The target was the CinA C-terminal domain-containing protein from Mycobacteriales, possibly a single domain of it.

Target sequence: MARLLAARVVDVLGERSETVAFCESLTAGLASATLADIPGASRVLKGGFVTYATESKASVAGVPADVLATEGPVAASTAEAMAGGVREAFGSTFGVSLTGVAGPEPQDGHPVGEVFVAVSGPRGCVAKPASMGEIVEVLGSVGGSFSQIKIGSEDTVGLSGSRAEIRLQSVIVAYSRLLQAVG

Starting binder sequence: NDDVDENGVVIFTIKQFQIFLSLISGLINQDEAEKKAKELGVDIERVFNKLIRVFGVSSVEEALQ

Predicted complex (target, then binder):
Amino acid sequence: MARLLAARVVDVLGERSETVAFCESLTAGLASATLADIPGASRVLKGGFVTYATESKASVAGVPADVLATEGPVAASTAEAMAGGVREAFGSTFGVSLTGVAGPEPQDGHPVGEVFVAVSGPRGCVAKPASMGEIVEVLGSVGGSFSQIKIGSEDTVGLSGSRAEIRLQSVIVAYSRLLQAVG
Amino acid sequence: NDDVDENGVVIFTIKQFQIFLSLISGLINQDEAEKKAKELGVDIERVFNKLIRVFGVSSVEEALQ
């Protein structure tokens, strides 16, 4: 699924002569690398930051020190500043940020699976938490067999799974939200 | 404990969907999915039956191709 969306990102941005850069915390380069696996990615992928340590979010991505002090590394405002920072640094059409808790342990009172994804672009910035319900919706938008699934009665809050699963889910959300921001 | 709703839509629990998504994404194979199901307290055969139903195929191997 991530590769399907990555190919879609390359096609859509490439046709529009638009570009993206990623500011990655928990995904540590996975969003950039997965996009780079697609032939033609060099036309759309400008680059990115891996701001894995909290302090690097300020020093590398330009997240305001007061935002980090007040909101911490896992917040919508932090994700927004990360996306804006990478967009400015690389001069890309879009900046996309991913920050959150992949686990297996919670971080600073944030549960495993709390992940914020932001997309900064010409029409503004959308920064919000990701959820498993969103993953199901993305899967349904691919169409075919996947339009015939849902999650049961339980409300979804955050992402869910192993460290690797949460990191991959974060990338899926990032690509989906980027595609929504384009079109 | 419903696997399918009145409209034929396949219903996953969050834990079942987690395994399903990891399988179709290639993060884990069938053997790894069985281990994960045991760890999560999930009946893996229900996940496999849902995967077969979603793809309209006769086996898990066929669904994952």

All structures and binding effects here are model predictions, and experiments might show something different.

The first candidate, V10K, was checked in silico and looked like a wash. Binder Val10 sat in the binder's first strand, where its backbone hydrogen-bonded to the backbones of target Gln148 and Lys150. Lysine kept that pairing and added some packing against Gln148. Because the bonds came from the main chain, the side chain probably mattered little here. The starting design remained the incumbent.

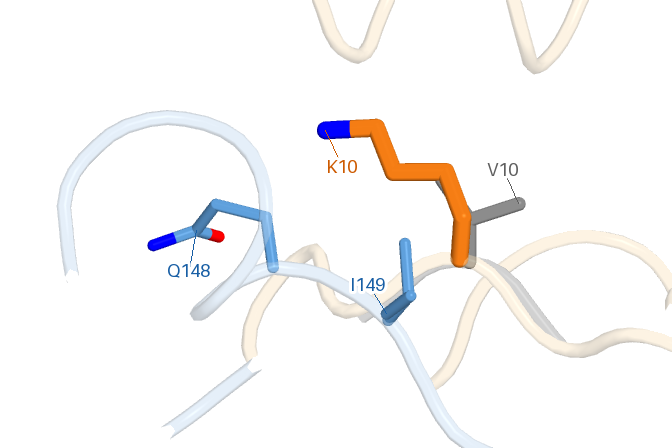
V10K near target Gln148 and Ile149, with the old side chain in gray, the new one in orange and the target's residues in blue. These views use one predicted model apiece and draw its polar contacts as dashes; some don't hold up in repeat predictions, and the text doesn't count them.

F17L in the binder was predicted to be on par with the incumbent. Phe17, on the binder's first helix, lay against a hydrophobic patch made of target Met132, Ile135, Val136, Leu139 and Ile151. The smaller leucine still reached Met132, Val136 and Ile151 but lost Ile135 and Leu139. Meanwhile, binder Leu21 picked up target Leu139 and let go of Gln169. Leucine kept the site nonpolar, and its neighbor may have made up for some of the missing bulk. Phe17 stayed.

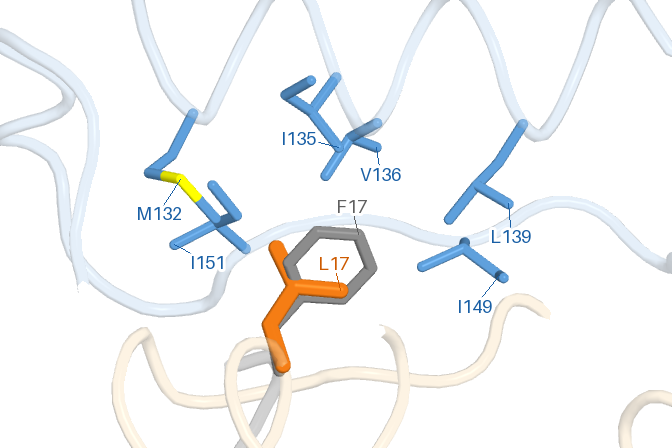
F17L among target Met132, Ile135, Val136, Leu139, Ile149 and Ile151.

With F17R, predicted recognition of the target deteriorated sharply. Phenylalanine had covered the hydrophobic patch, but the arginine version could not be placed on the target with confidence, so there were no reliable new contacts to compare. Burying a charge among methionine and aliphatic side chains is costly, which would explain why the site accepted leucine and not arginine. The swap was dropped.

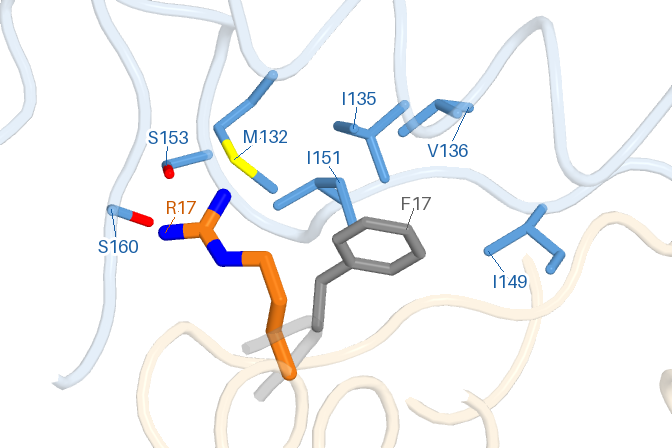
F17R with target Met132, Ile135, Val136, Ile149, Ile151, Ser153 and Ser160.

S22A looked like an upgrade in silico. Ser22, farther along the binder's first helix, had both hydrogen-bonded to target Glu165 and rested against it. Alanine kept only the packing, so the contacts alone did not explain the gain. Alanine favors a helix more than serine does, and a hydrogen bond that competes with water may have been worth little. This candidate became the incumbent.

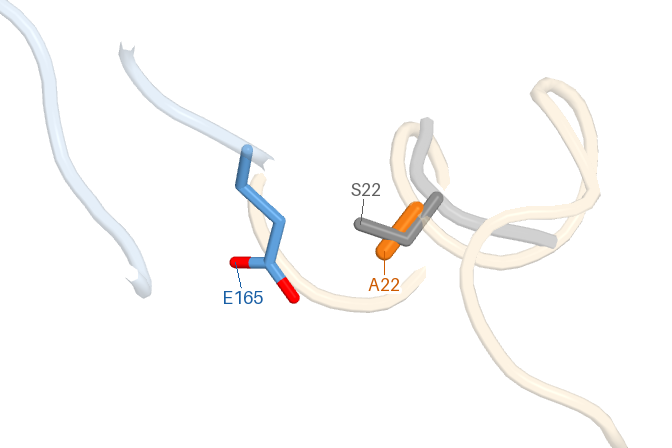
S22A beside target Glu165.

L21I, made on the new incumbent, was likely a poorer binder by the prediction. Leu21 in the first helix had touched target Ile135 and Gln169. Isoleucine held on to Ile135 but traded Gln169 for Leu139, while binder Leu27 gained a contact with target Ala164. The two side chains are the same size, so shape was the probable issue: isoleucine branches close to the backbone, which suits a helix less well and may have kept it from reaching Gln169. Leucine was retained.

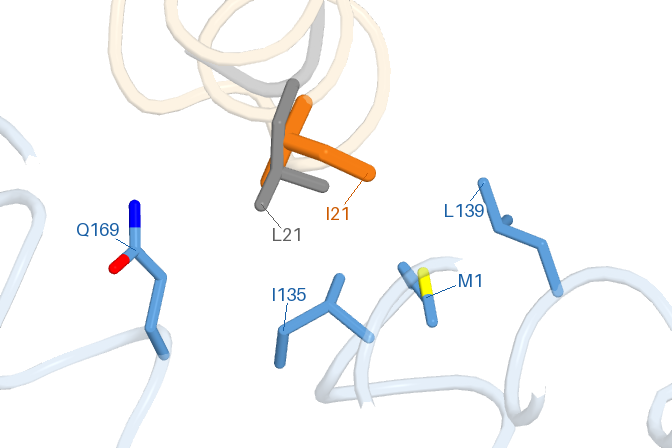
L21I with target Met1, Ile135, Leu139 and Gln169.

Under V9T, recognition of the target was expected to continue essentially unaltered. Val9, in the loop leading into the binder's strand, lay along target Gln148, Ile149 and Lys150, and threonine touched the same residues. Threonine has nearly the shape of valine, with a hydroxyl in place of a methyl, and this spot seemed to tolerate the added polarity. The incumbent kept its valine.

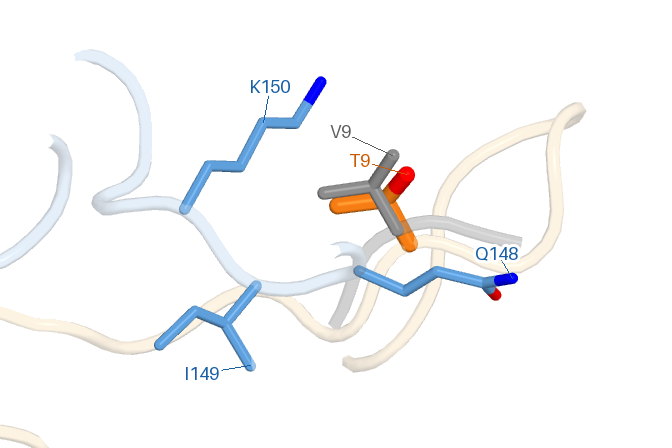
V9T alongside target Gln148, Ile149 and Lys150.

When L21F was modelled, it came out as an upgrade. Where binder Leu21 had reached only target Ile135 and Gln169, phenylalanine kept both and extended to Met1, Glu165, Leu168 and Ile172. The ring apparently filled a largely nonpolar hollow between target helices that leucine had left partly empty. Polar residues such as Glu165 and Gln169 can help line such a hollow with the carbon portions of their side chains. The new incumbent carried S22A and L21F.

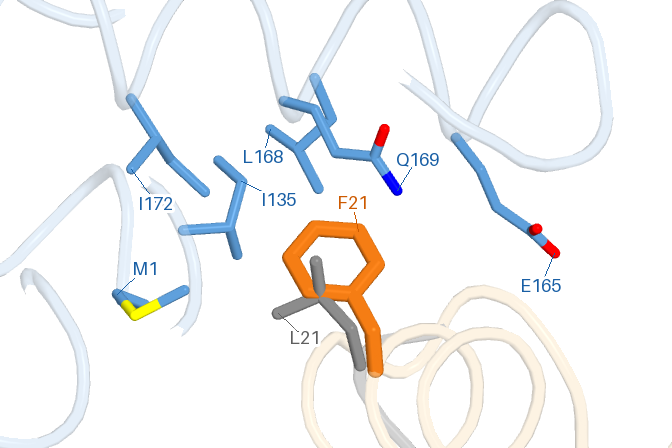
L21F among target Met1, Ile135, Glu165, Leu168, Gln169 and Ile172.

F21Y gave a binder predicted to be far poorer than the incumbent. Of all the target residues that Phe21 had touched, tyrosine retained only Met1. The loss spread to its neighbors: binder Ala22 came away from target Glu165, Ile24 from Leu139, and Leu27 from Leu168. Binder Val54 and Phe55 gained contacts with target Ser145, but these did not compensate. Tyrosine adds only a hydroxyl, which suggests that the hollow had no room or bonding partner for it and that this stretch of the binder was pushed out of place. Phe21 stayed.

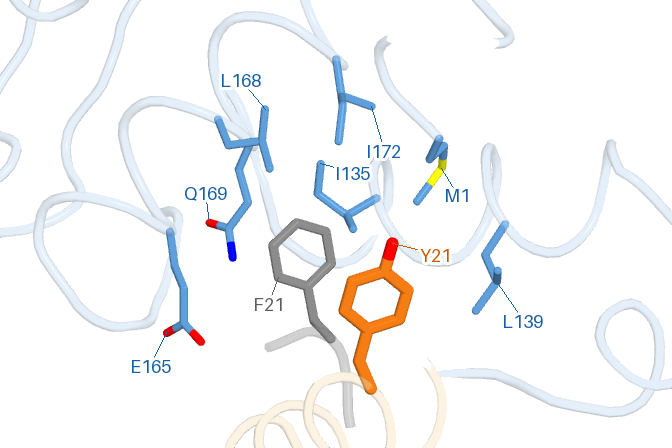
F21Y with target Met1, Ile135, Leu139, Glu165, Leu168, Gln169 and Ile172.

With K36R, predicted recognition improved. Lys36, on the binder's second helix, had formed a salt bridge with target Glu165, and arginine formed one with the same partner. The contacts therefore did not show where the gain came from. Arginine's flat guanidinium group can engage both oxygens of a carboxylate, and it may have made the better-shaped pair. K36R joined S22A and L21F in the incumbent.

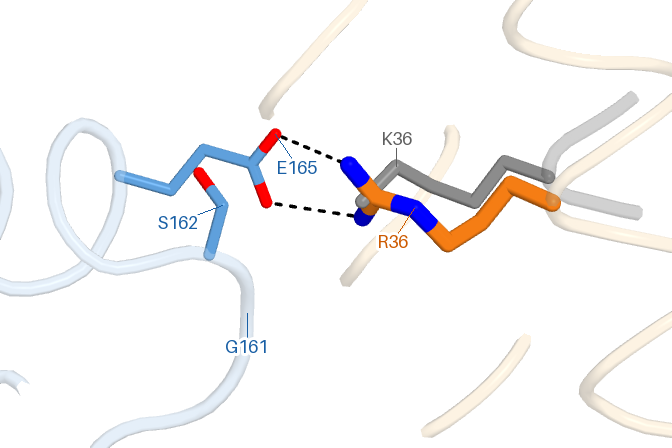
K36R near target Gly161, Ser162 and Glu165.

In silico, R36Q looked like a downgrade. Binder Gln36 still reached target Glu165, but with a neutral hydrogen bond in place of arginine's salt bridge. A polar contact alone seemed insufficient, pointing to the positive charge as part of what made this position useful. Arginine was kept.

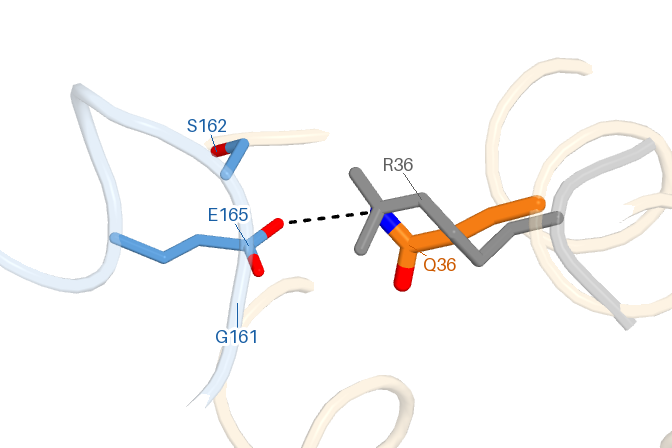
R36Q near target Gly161, Ser162 and Glu165.

R36E was likely a poorer binder than the incumbent, according to the model. It replaced the salt bridge with a negative charge close to target Glu165, where repulsion would be expected. Elsewhere, binder Ile14 gained a contact with target Thr156. Binder Val54 lost its backbone pairing with target Ser147, and instead hydrogen-bonded to Ser145 and lay against it. The lost attraction and the facing like charges were the simplest explanation, and the swap was not carried forward.

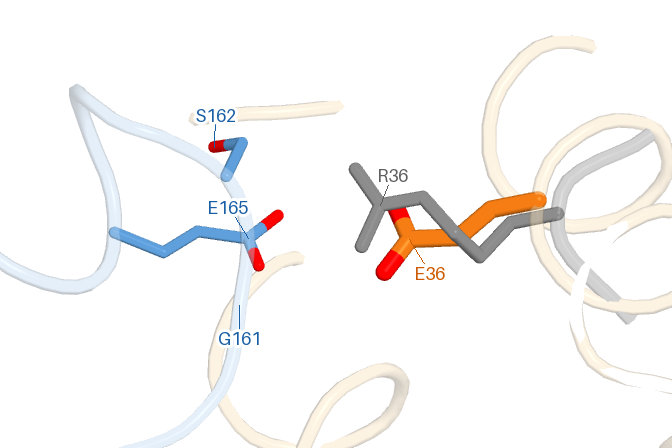
R36E near target Gly161, Ser162 and Glu165.

Recognition was also predicted to deteriorate with R36V. Short, uncharged valine made no lasting contact with the target, leaving Glu165 without its salt bridge. Binder Phe20 gained packing on target Leu139, while Val54 lost its contact with Phe146. Glutamine, glutamate and valine had all fallen short of arginine, so the absence of a positive charge was probably the common cause. The incumbent was unchanged.

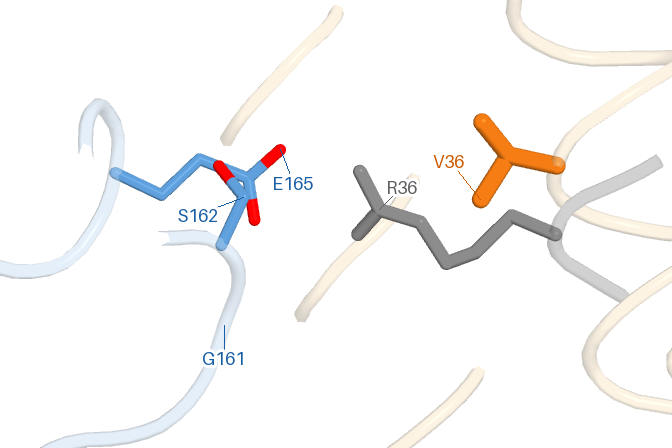
R36V near target Gly161, Ser162 and Glu165.

The computed check of F20L suggested a wash. Phe20, on the binder's first helix, only grazed target Leu139 and Ile149, and leucine just brushed Leu139. Although it was next in sequence to Phe21, this position seemed to contribute little to the interface, and either hydrophobic side chain served. Phe20 was left in place.

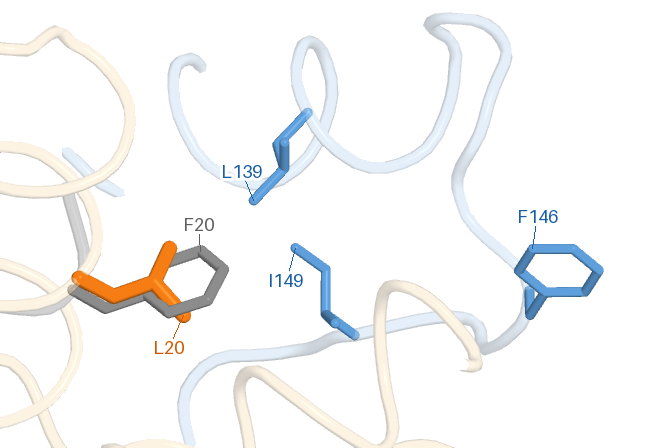
F20L near target Leu139, Phe146 and Ile149.

V54P in the binder was predicted to bind less well than the incumbent. Val54, in the third helix, had packed against target Phe146 and Ile149, with its backbone hydrogen-bonded to Ser147. Proline lost all of these, and instead touched Ser145 and made a backbone hydrogen bond to it. Binder Phe20 gained target Phe146 and binder Phe55 gained Ser145, without making up the difference. Proline lacks a backbone NH and tends to distort helices, which may have upset the fit against this target loop. Valine stayed.

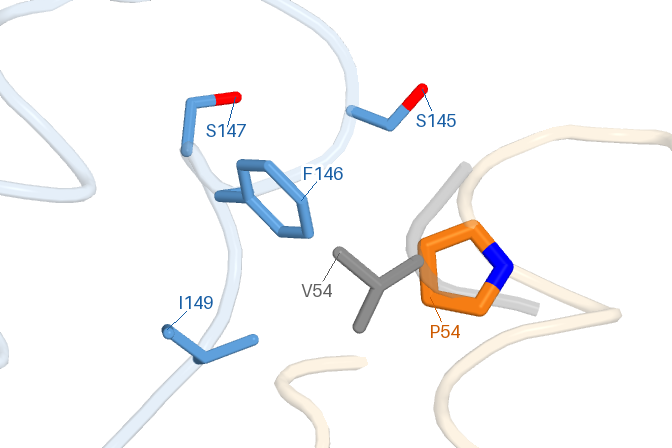
V54P with target Ser145, Phe146, Ser147 and Ile149.

With F21L, which restored the starting residue while keeping Ala22 and Arg36, predicted recognition deteriorated. Leucine fell back to target Ile135 and Gln169, giving up Met1, Glu165, Leu168 and Ile172. Binder Ile14 gained target Thr156, and binder Val54 shifted from its backbone pairing with Ser147 toward Ser145. The reversal supported the view that the ring's fuller fit mattered with either lysine or arginine at binder position 36. Phe21 was retained.

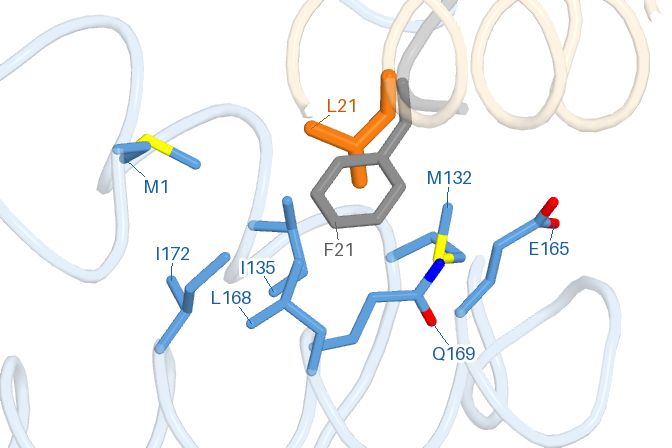
F21L among target Met1, Met132, Ile135, Glu165, Leu168, Gln169 and Ile172.

The best design overall carried L21F, S22A and K36R. It was predicted to bind far better than the starting design, and its interface was modelled with confidence.

Final binder sequence: NDDVDENGVVIFTIKQFQIFFALISGLINQDEAEKRAKELGVDIERVFNKLIRVFGVSSVEEALQ

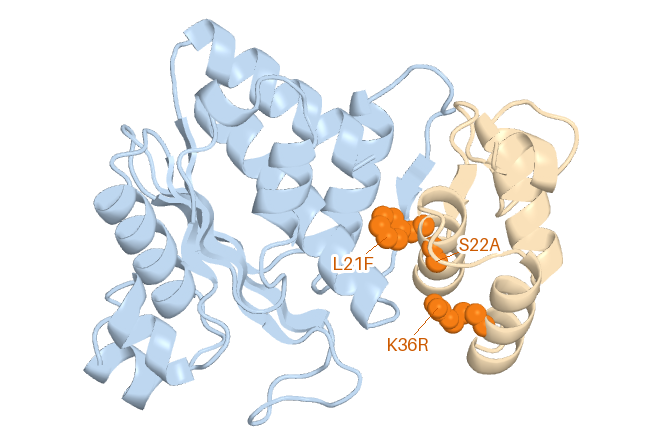
The whole final complex, with the target in pale blue, the binder in pale orange and the side chains that differ from the start as orange spheres.

The predictions favored a binder that presented hydrophobic side chains from its first helix. Position 17 needed a nonpolar residue for the patch around target Met132, Val136 and Ile151, with phenylalanine and leucine about equal and arginine strongly disfavored. Position 21 was more selective: phenylalanine suited the hollow around target Ile135, Leu168 and Ile172, while leucine and isoleucine did less well and tyrosine was the swap to avoid most. Facing target Glu165, the predictions favored alanine over serine at binder position 22 and a positive charge at position 36, preferably arginine, rather than a neutral or acidic residue.

The rest of the modelled interface included backbone pairing from binder Val10 and Phe12 to target Gln148, Lys150 and Gly152, and a salt bridge from binder Asp5 to Lys150, though neither was tested by removal. Binder Ile24, Val54 and Phe55 gathered around target Phe146, where valine was favored over proline at position 54. Binder positions 9, 10 and 20 tolerated the single swap tried at each, with no predicted gain.